Reshaping a minibinder against a YdhG-like protein

A loop tryptophan stood out at this site on a bacterial YdhG-like domain-containing protein, in the company of strand tyrosines and several basic side chains. The binder was a helical miniprotein of 74 residues. All structures and binding effects here were computed, and would need experiments to confirm them.

Target sequence: MAAEPKTRPTDASVDEFLAASPSVRQADAAIVRDLLAEIAGAPAVMWGPSIVGFGSYSTGGPKPMDWPLLGFSPRKTELVLYFASDFPEREALLAKLGKHRSAVSCVYVKRLADIDLAVLRQLAQASAAWTRSGHTSC

Starting binder: QEYSEELQELFEDFEEMLERIYAEYGDSEEGRRKMRKALEEFKEFAREYVEEYGNEEELADAEAQFFEFYRQFQ

The two are predicted to dock like this:
Amino acid sequence: MAAEPKTRPTDASVDEFLAASPSVRQADAAIVRDLLAEIAGAPAVMWGPSIVGFGSYSTGGPKPMDWPLLGFSPRKTELVLYFASDFPEREALLAKLGKHRSAVSCVYVKRLADIDLAVLRQLAQASAAWTRSGHTSC
Amino acid sequence: QEYSEELQELFEDFEEMLERIYAEYGDSEEGRRKMRKALEEFKEFAREYVEEYGNEEELADAEAQFFEFYRQFQ
Repeated sequence: MAAEPKTRPTDASVDEFLAASPSVRQADAAIVRDLLAEIAGAPAVMWGPSIVGFGSYSTGGPKPMDWPLLGFSPRKTELVLYFASDFPEREALLAKLGKHRSAVSCVYVKRLADIDLAVLRQLAQASAAWTRSGHTSC
Repeated sequence: QEYSEELQELFEDFEEMLERIYAEYGDSEEGRRKMRKALEEFKEFAREYVEEYGNEEELADAEAQFFEFYRQFQ
């Protein structure tokens, strides 16, 4: 475990990372990459070793850090999507999303076929809008 | 000792989650509440993995290690 945050922009290739990801998730990952790039208005960048991030913002807490505006990671068992934790629409949209698990700032989805992509788009749009409006600190 | 890939991935997600909560909320009451929620969520997700694959020693060790990381924010 590094003493510095692992989640920083890098020069590593997103294409190579996605090509090395589990084959069962590669088609879904390409769809998510394109969706999040469109919503963020920003190209895919590797953040740390395993997160594909889009855009950036600076947190406003006592130890400000850069974070991707939106992001995802194709993991061994699931896709992980990184959204804001507190946007007003979050719980209502998650209830309509389809099969998933969620935690404070992560949403876990096994297959895009298990969910409604229009609802996923709405989640990402609402999360990005929330962060852009300055709701990134206490 | 190296954890299974699934448990290691979960560990990394929740470590990043705690870092993000602290970066956004600091040591505020809201931040502490979210961090306690994340700690409980880690235990639930990790337990679900172990129930499927049956490694209680790995689970106990991962929970202890994650709790030590969690303490860095207290």

In the starting model, binder helix 1 ran from target K76 past the tryptophan, W67, to T59. Its D13 formed a salt bridge with target R75 and hydrogen bonds with Y82 and Y108. Helix 2 lay against target R101, A103 and V104. Each candidate was made from the best design so far and compared with it, and only improvements were carried forward.

1. In simulations, the E15Q and F45E candidate was predicted to bind far less favorably than the starting design. Binder E15 had no lasting contact, whereas F45 had rested on target R101 and Y108. No reliable pose emerged. I suspect the loss of that hydrophobic cover, although the pairing left the blame uncertain.

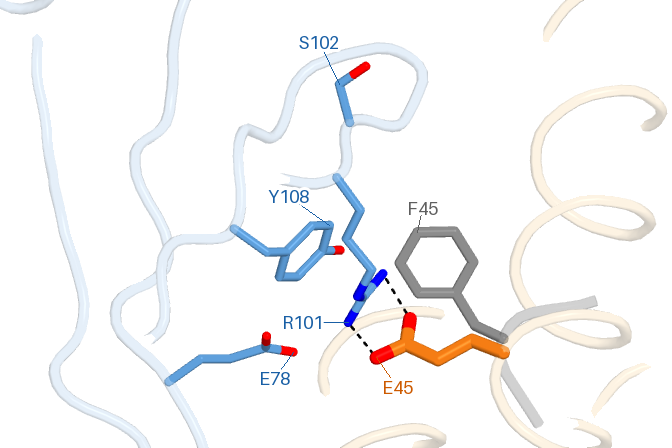
F45E, with the old side chain gray, the new one orange, and target E78, R101, S102 and Y108 blue. Here and below, any dashes link polar atoms that lie close in one sampled model; a bond that most other predictions lack is treated as absent in the text.

2. With E5D and E41W, the modelled association seemed to deteriorate. Binder D5 gained a salt bridge to target K76. W41 lay against target S102 and A103 but lacked the glutamate's hydrogen bond to the V104 backbone, and binder K34 lost its bridge to target D86. Those losses may have outweighed the gains.

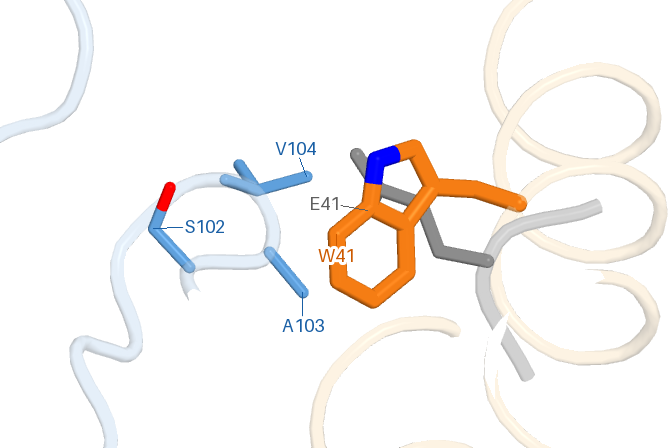
E41W beside target S102, A103 and V104.

3. As I read the prediction, Y22I was a non-event for binding. The helix 1 tyrosine had only grazed target P62 and K63, and isoleucine found no regular partner, so there was apparently little to lose.

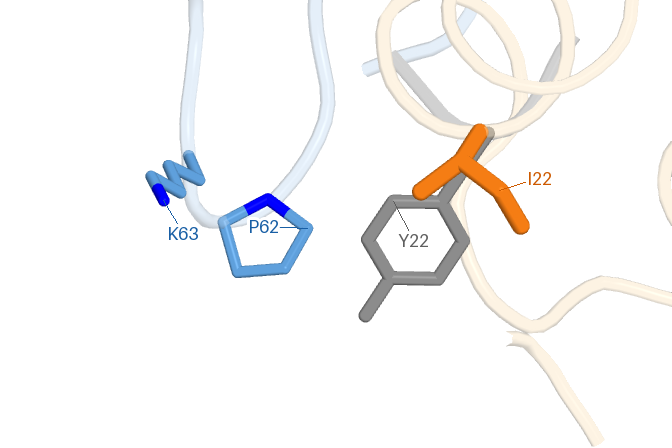
Y22I with target P62 and K63.

4. The computed consequence of F14H and K37R was greatly weakened binding. Binder F14 had leaned on target A103, and K37 on V104. The candidate could not be placed reliably. A more polar ring may have suited that nonpolar patch poorly, but neither edit was tested alone.

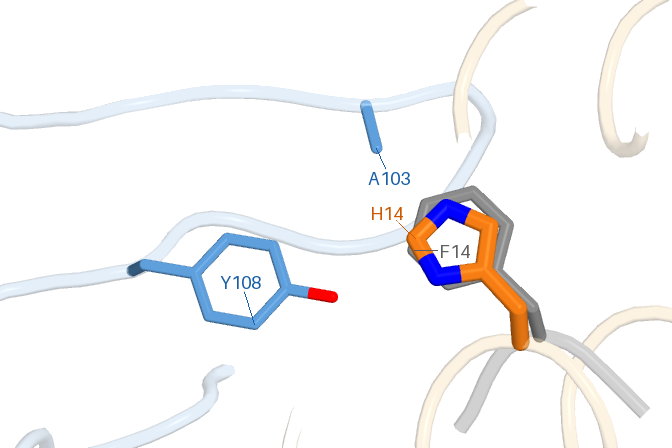
F14H near target A103 and Y108.

5. D13F and K34D probably impaired predicted binding, and severely. Phenylalanine could not reproduce the polar bonds of D13 to target R75, Y82 and Y108, while K34D put an acid where lysine had paired with target D86. Either could have been costly, and there was no trustworthy pose to inspect.

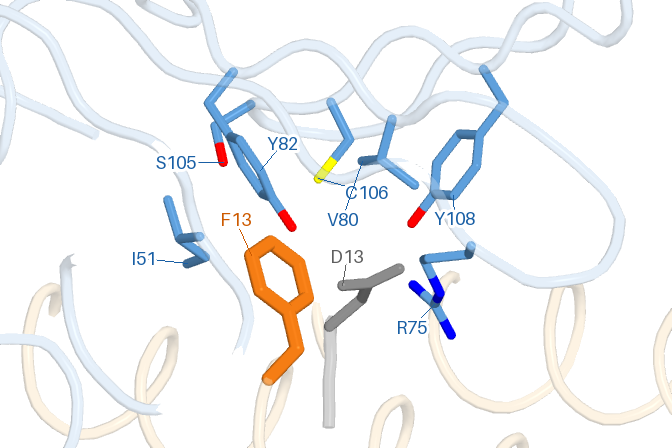
D13F among target R75, Y82, C106 and Y108.

6. The E9D and E19L edits boosted predicted affinity, and both were kept. The pose shifted. Binder D9 stayed against target R75 without the earlier backbone hydrogen bonds, and L19 met target A3, where E19 had merely brushed M65. Binder L10 also reached target Y108. The added nonpolar contact plausibly helped, though I could not credit either edit separately.

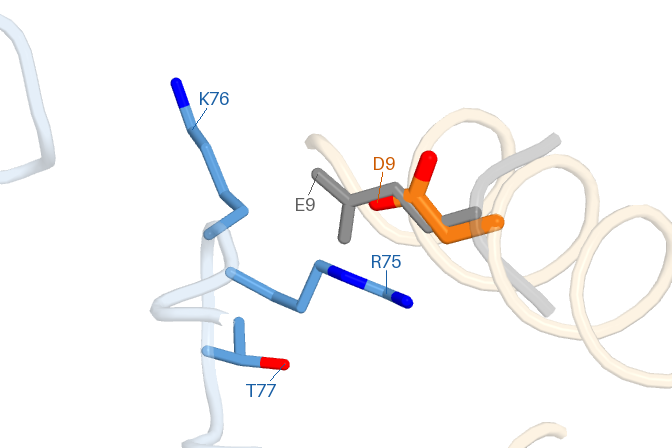
E9D alongside target R75, K76 and T77.

7. In the simulated complex, the L19D candidate was predicted to bind less favorably than the best design so far. Aspartate gave up the contact with target A3, and binder L10 and E16 left target Y108 and P5, respectively. This suggested that a hydrophobic side chain held the target's N-terminal stretch better than a short acid did.

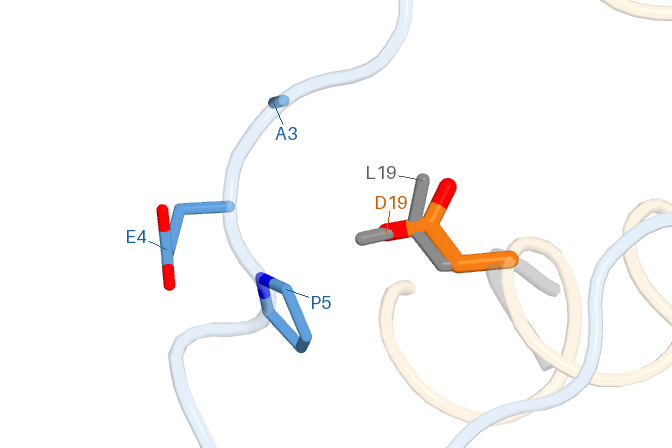
L19D with target A3, E4 and P5.

8. With E2A and E52Y, the predicted association appeared to worsen. Binder position 2 stayed clear of the target either way. On helix 2, however, E52 had formed a salt bridge with target K110, and tyrosine made no lasting contact, so the lost charge pair was the likelier cause.

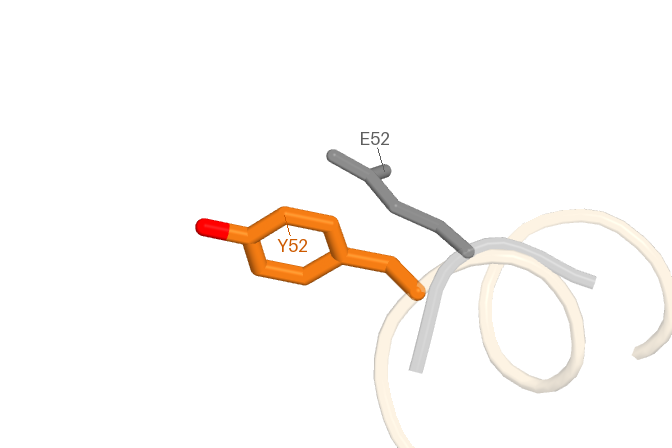
E52Y, with the old binder laid onto the new pose and no target residue close enough to draw.

9. To my eye, M17Q was a loss for modelled binding. The helix 1 methionine had nestled against target W67, V104 and C106, and glutamine retained only C106. Although similar in length, the polar amide was presumably a poor substitute for a thioether on this greasy surface.

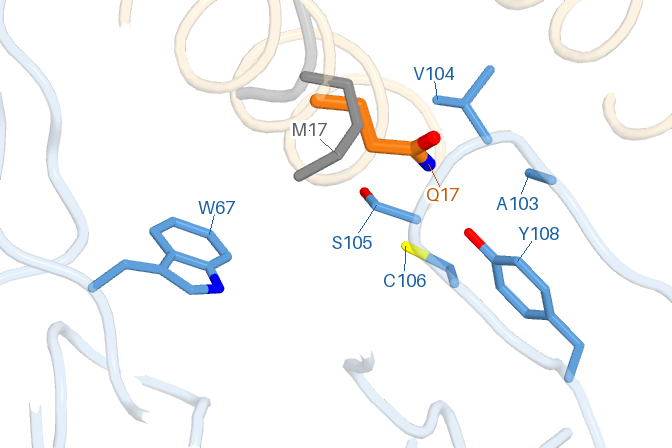
M17Q amid target W67, V104 and C106.

10. The predicted result of K34I and E48Q was preserved binding. Binder position 34 lost its hydrogen bond to the target C138 backbone, and position 48 its salt bridge to R101. Both seemed dispensable, unless a new contact between binder I21 and target C138 compensated.

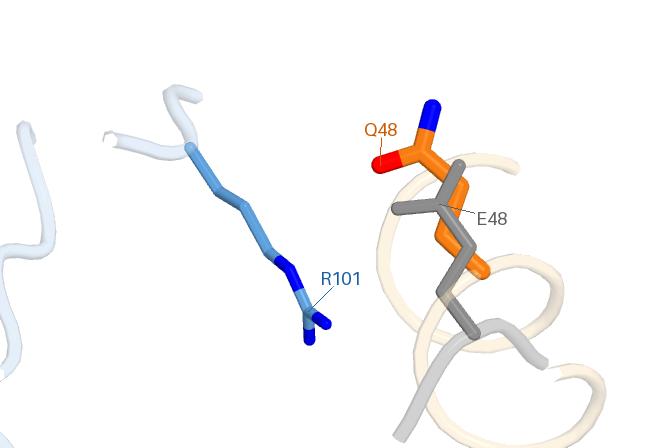
E48Q next to target R101.

11. E2Y and E41M probably made no difference to computed binding. Binder Y2 found no partner, and M41 kept target A103 while losing the hydrogen bond to V104. Binder F14 and M17 also settled onto A103, perhaps offsetting that loss.

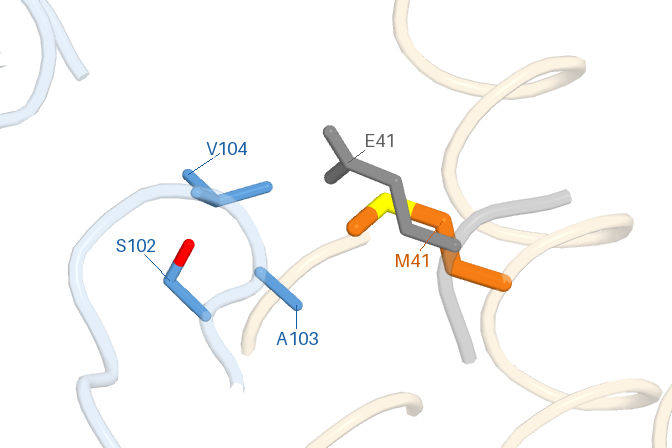
E41M by target S102, A103 and V104.

12. The L10F and E48Q edits spared predicted affinity. Binder F10 sat on target Y108 as leucine had, with no evident benefit from the larger ring. Q48 again gave up the bridge to target R101 without a net penalty.

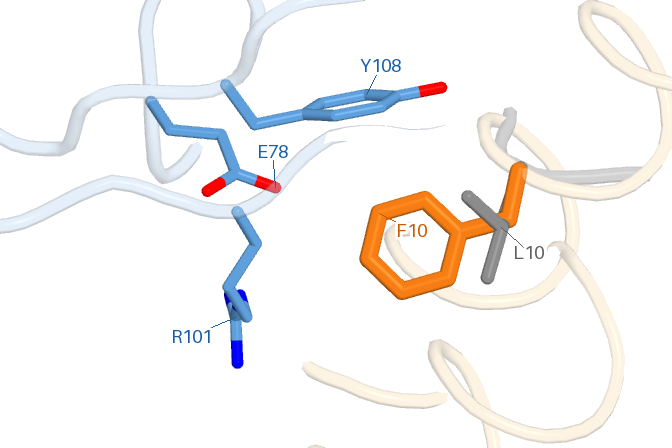
L10F with target E78, R101 and Y108.

13. In simulations, the E16L and Y25L candidate was predicted to bind more favorably, and became the best design so far. Binder position 16 traded hydrogen bonds with target K6 and T7 for packing against W67, and neighbouring M17 gained target Y82. Position 25 remained peripheral. Leucine against the indole seemed the likelier source of the gain, although it was not isolated.

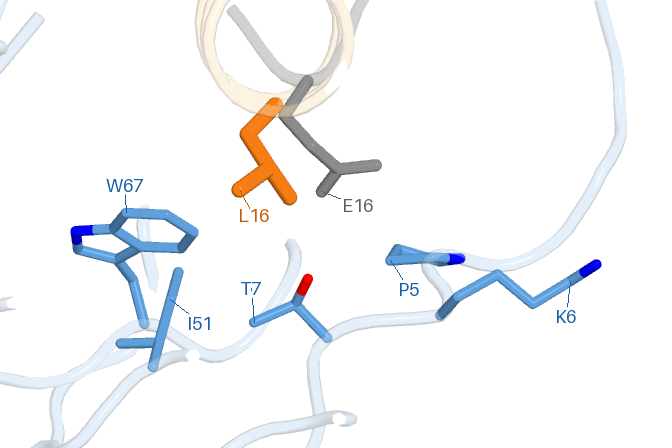
E16L among target P5, K6, T7 and W67.

14. With E41D, the modelled association seemed to hold. The shorter acid still touched target A103 but no longer bonded to the V104 backbone. As with methionine here, binder F14 and M17 picked up A103, and the hydrogen bond appeared replaceable.

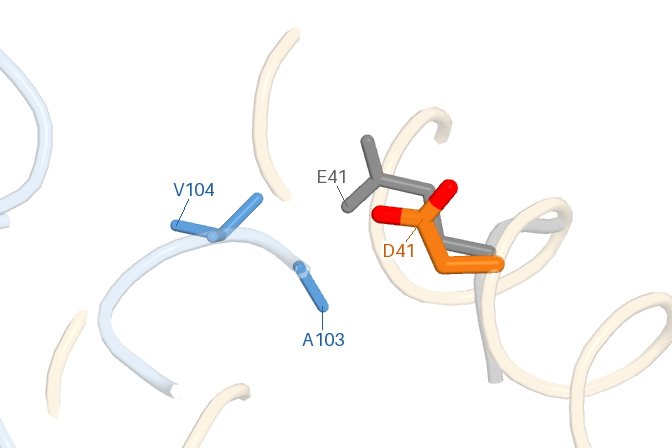
E41D beside target A103 and V104.

15. The way I saw it, F45L was a gain for predicted binding, and it was carried forward. Leucine covered the same target residues, R101 and Y108, so an aromatic ring was evidently unnecessary. Binder L19 gained target P5 while some polar links disappeared elsewhere. The contacts did not clearly explain the improvement.

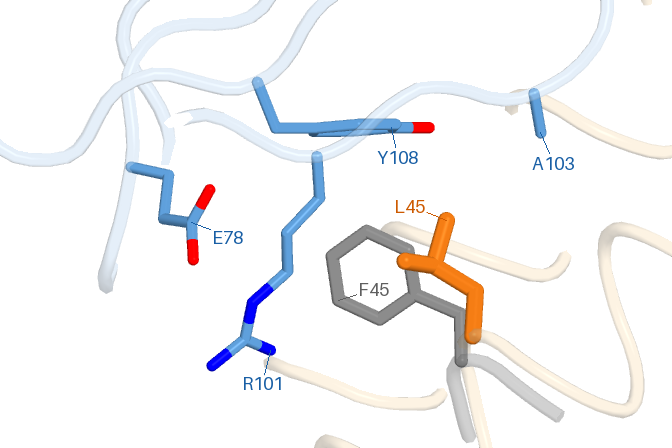
F45L with target E78, R101, A103 and Y108.

16. The computed effect of R20M and E44R was weakened binding. Binder M20 kept target M65 and W67 but lost the arginine's hydrogen bond to Y57 and its contact with C138. R44 acquired a bond to the target S102 backbone, yet binder L10 and L19 came away from target Y108 and P5, suggesting a less favorable seating.

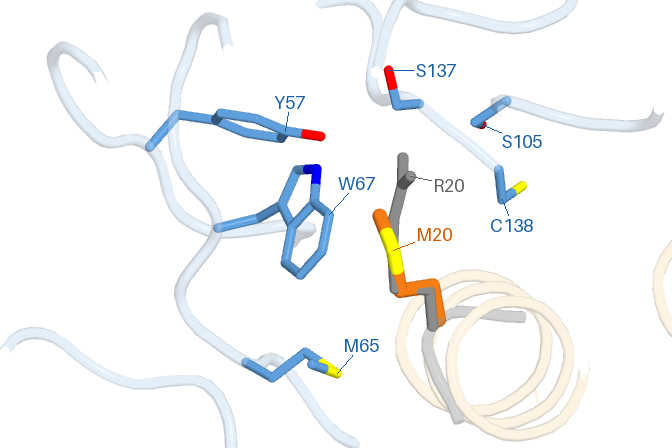
R20M near target Y57, M65, W67 and C138.

17. E5Y and D13K probably impaired binding, by a large predicted margin, and no dependable pose remained. Binder E5 had paired with target K76, and D13 with R75 and the strand tyrosines. Both acids were removed, and lysine would be expected to repel R75. This echoed candidate 5, again with a second edit clouding the attribution.

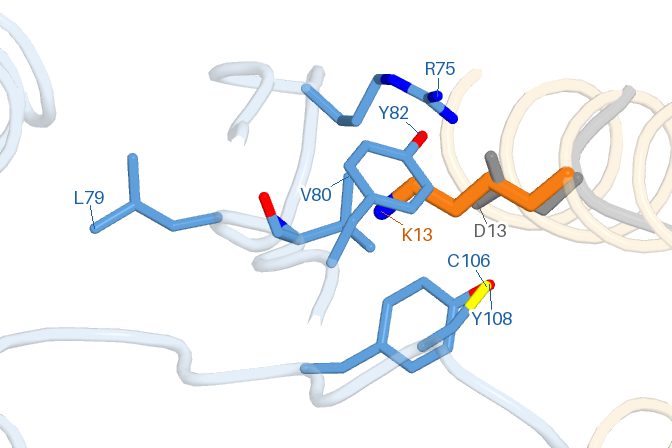
D13K laid onto the earlier design's pose, with target R75, Y82, C106 and Y108.

18. In the simulated complex, the E15Q and R20M candidate was predicted to bind about as favorably as the best design so far. Binder Q15 stayed off the interface, and M20 again held target M65 and W67 without bonding to Y57. That tolerance pointed, without proof, to E44R in candidate 16 and F45E in candidate 1 as the damaging edits.

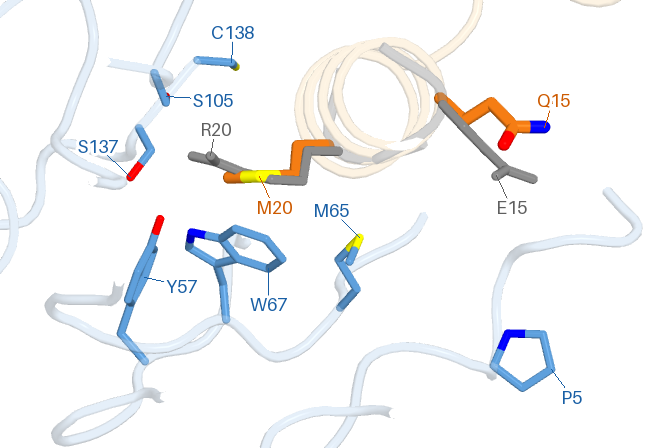
R20M and E15Q with target P5, Y57, M65 and W67.

19. The M17Y and E24V edits left predicted affinity about unchanged. Binder Y17 kept target V104 and S105 and reached C138, but lost W67, Y82 and C106. V24 gave up a hydrogen bond to target C138 and met T59. A restored bridge from binder K34 to target D86 may have helped balance the exchange.

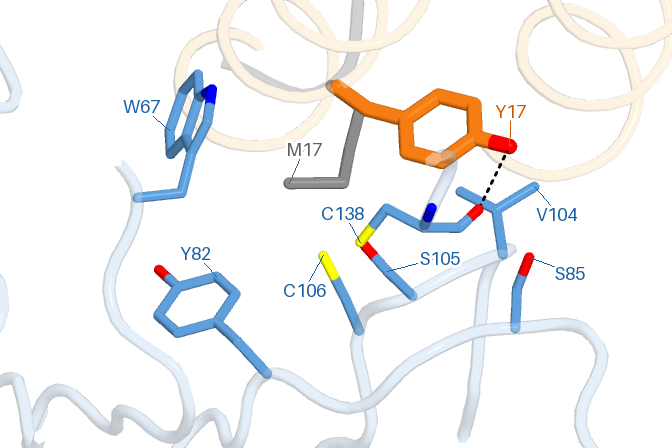
M17Y among target W67, Y82, V104, S105 and C138.

The best design overall was candidate 15, which carried E9D, E16L, E19L, Y25L and F45L. It was predicted to bind far better than the start, with a confidently modelled interface.

Final binder: QEYSEELQDLFEDFELMLLRIYAELGDSEEGRRKMRKALEEFKELAREYVEEYGNEEELADAEAQFFEFYRQFQ

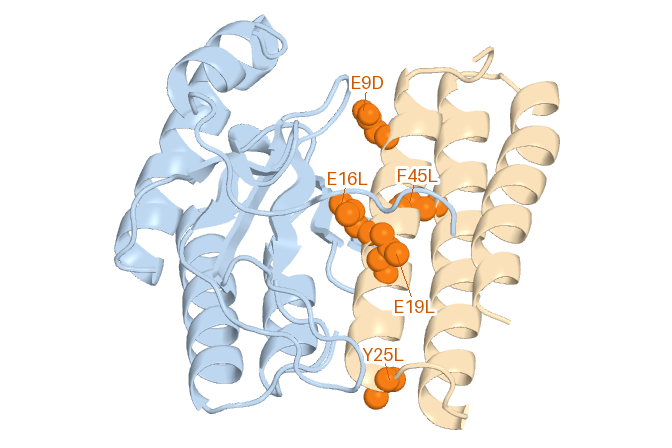
The final complex, with the target pale blue, the binder pale orange and side chains that differ from the start as orange spheres.

The predictions favored a helix 1 that was acidic at its beginning and more hydrophobic further along. Binder E5 and D9 faced target K76 and R75, and D13 tied R75 to Y82 and Y108. Beyond them, binder L16 and M17 covered target W67, and L19 met the target's N-terminal stretch. On helix 2, the models preferred leucine at 45, against target R101 and Y108, and apparently an acid at 52, facing R101 and K110.

Binder positions 20, 22, 41 and 48 accepted some substitutions without improving. The changes to avoid, on these predictions, were glutamine at binder position 17 and aspartate at 19. Paired edits also argued against replacing D13, putting an acid at 45 or removing the one at 52, and, more tentatively, against histidine at 14, tryptophan at 41 and arginine at 44.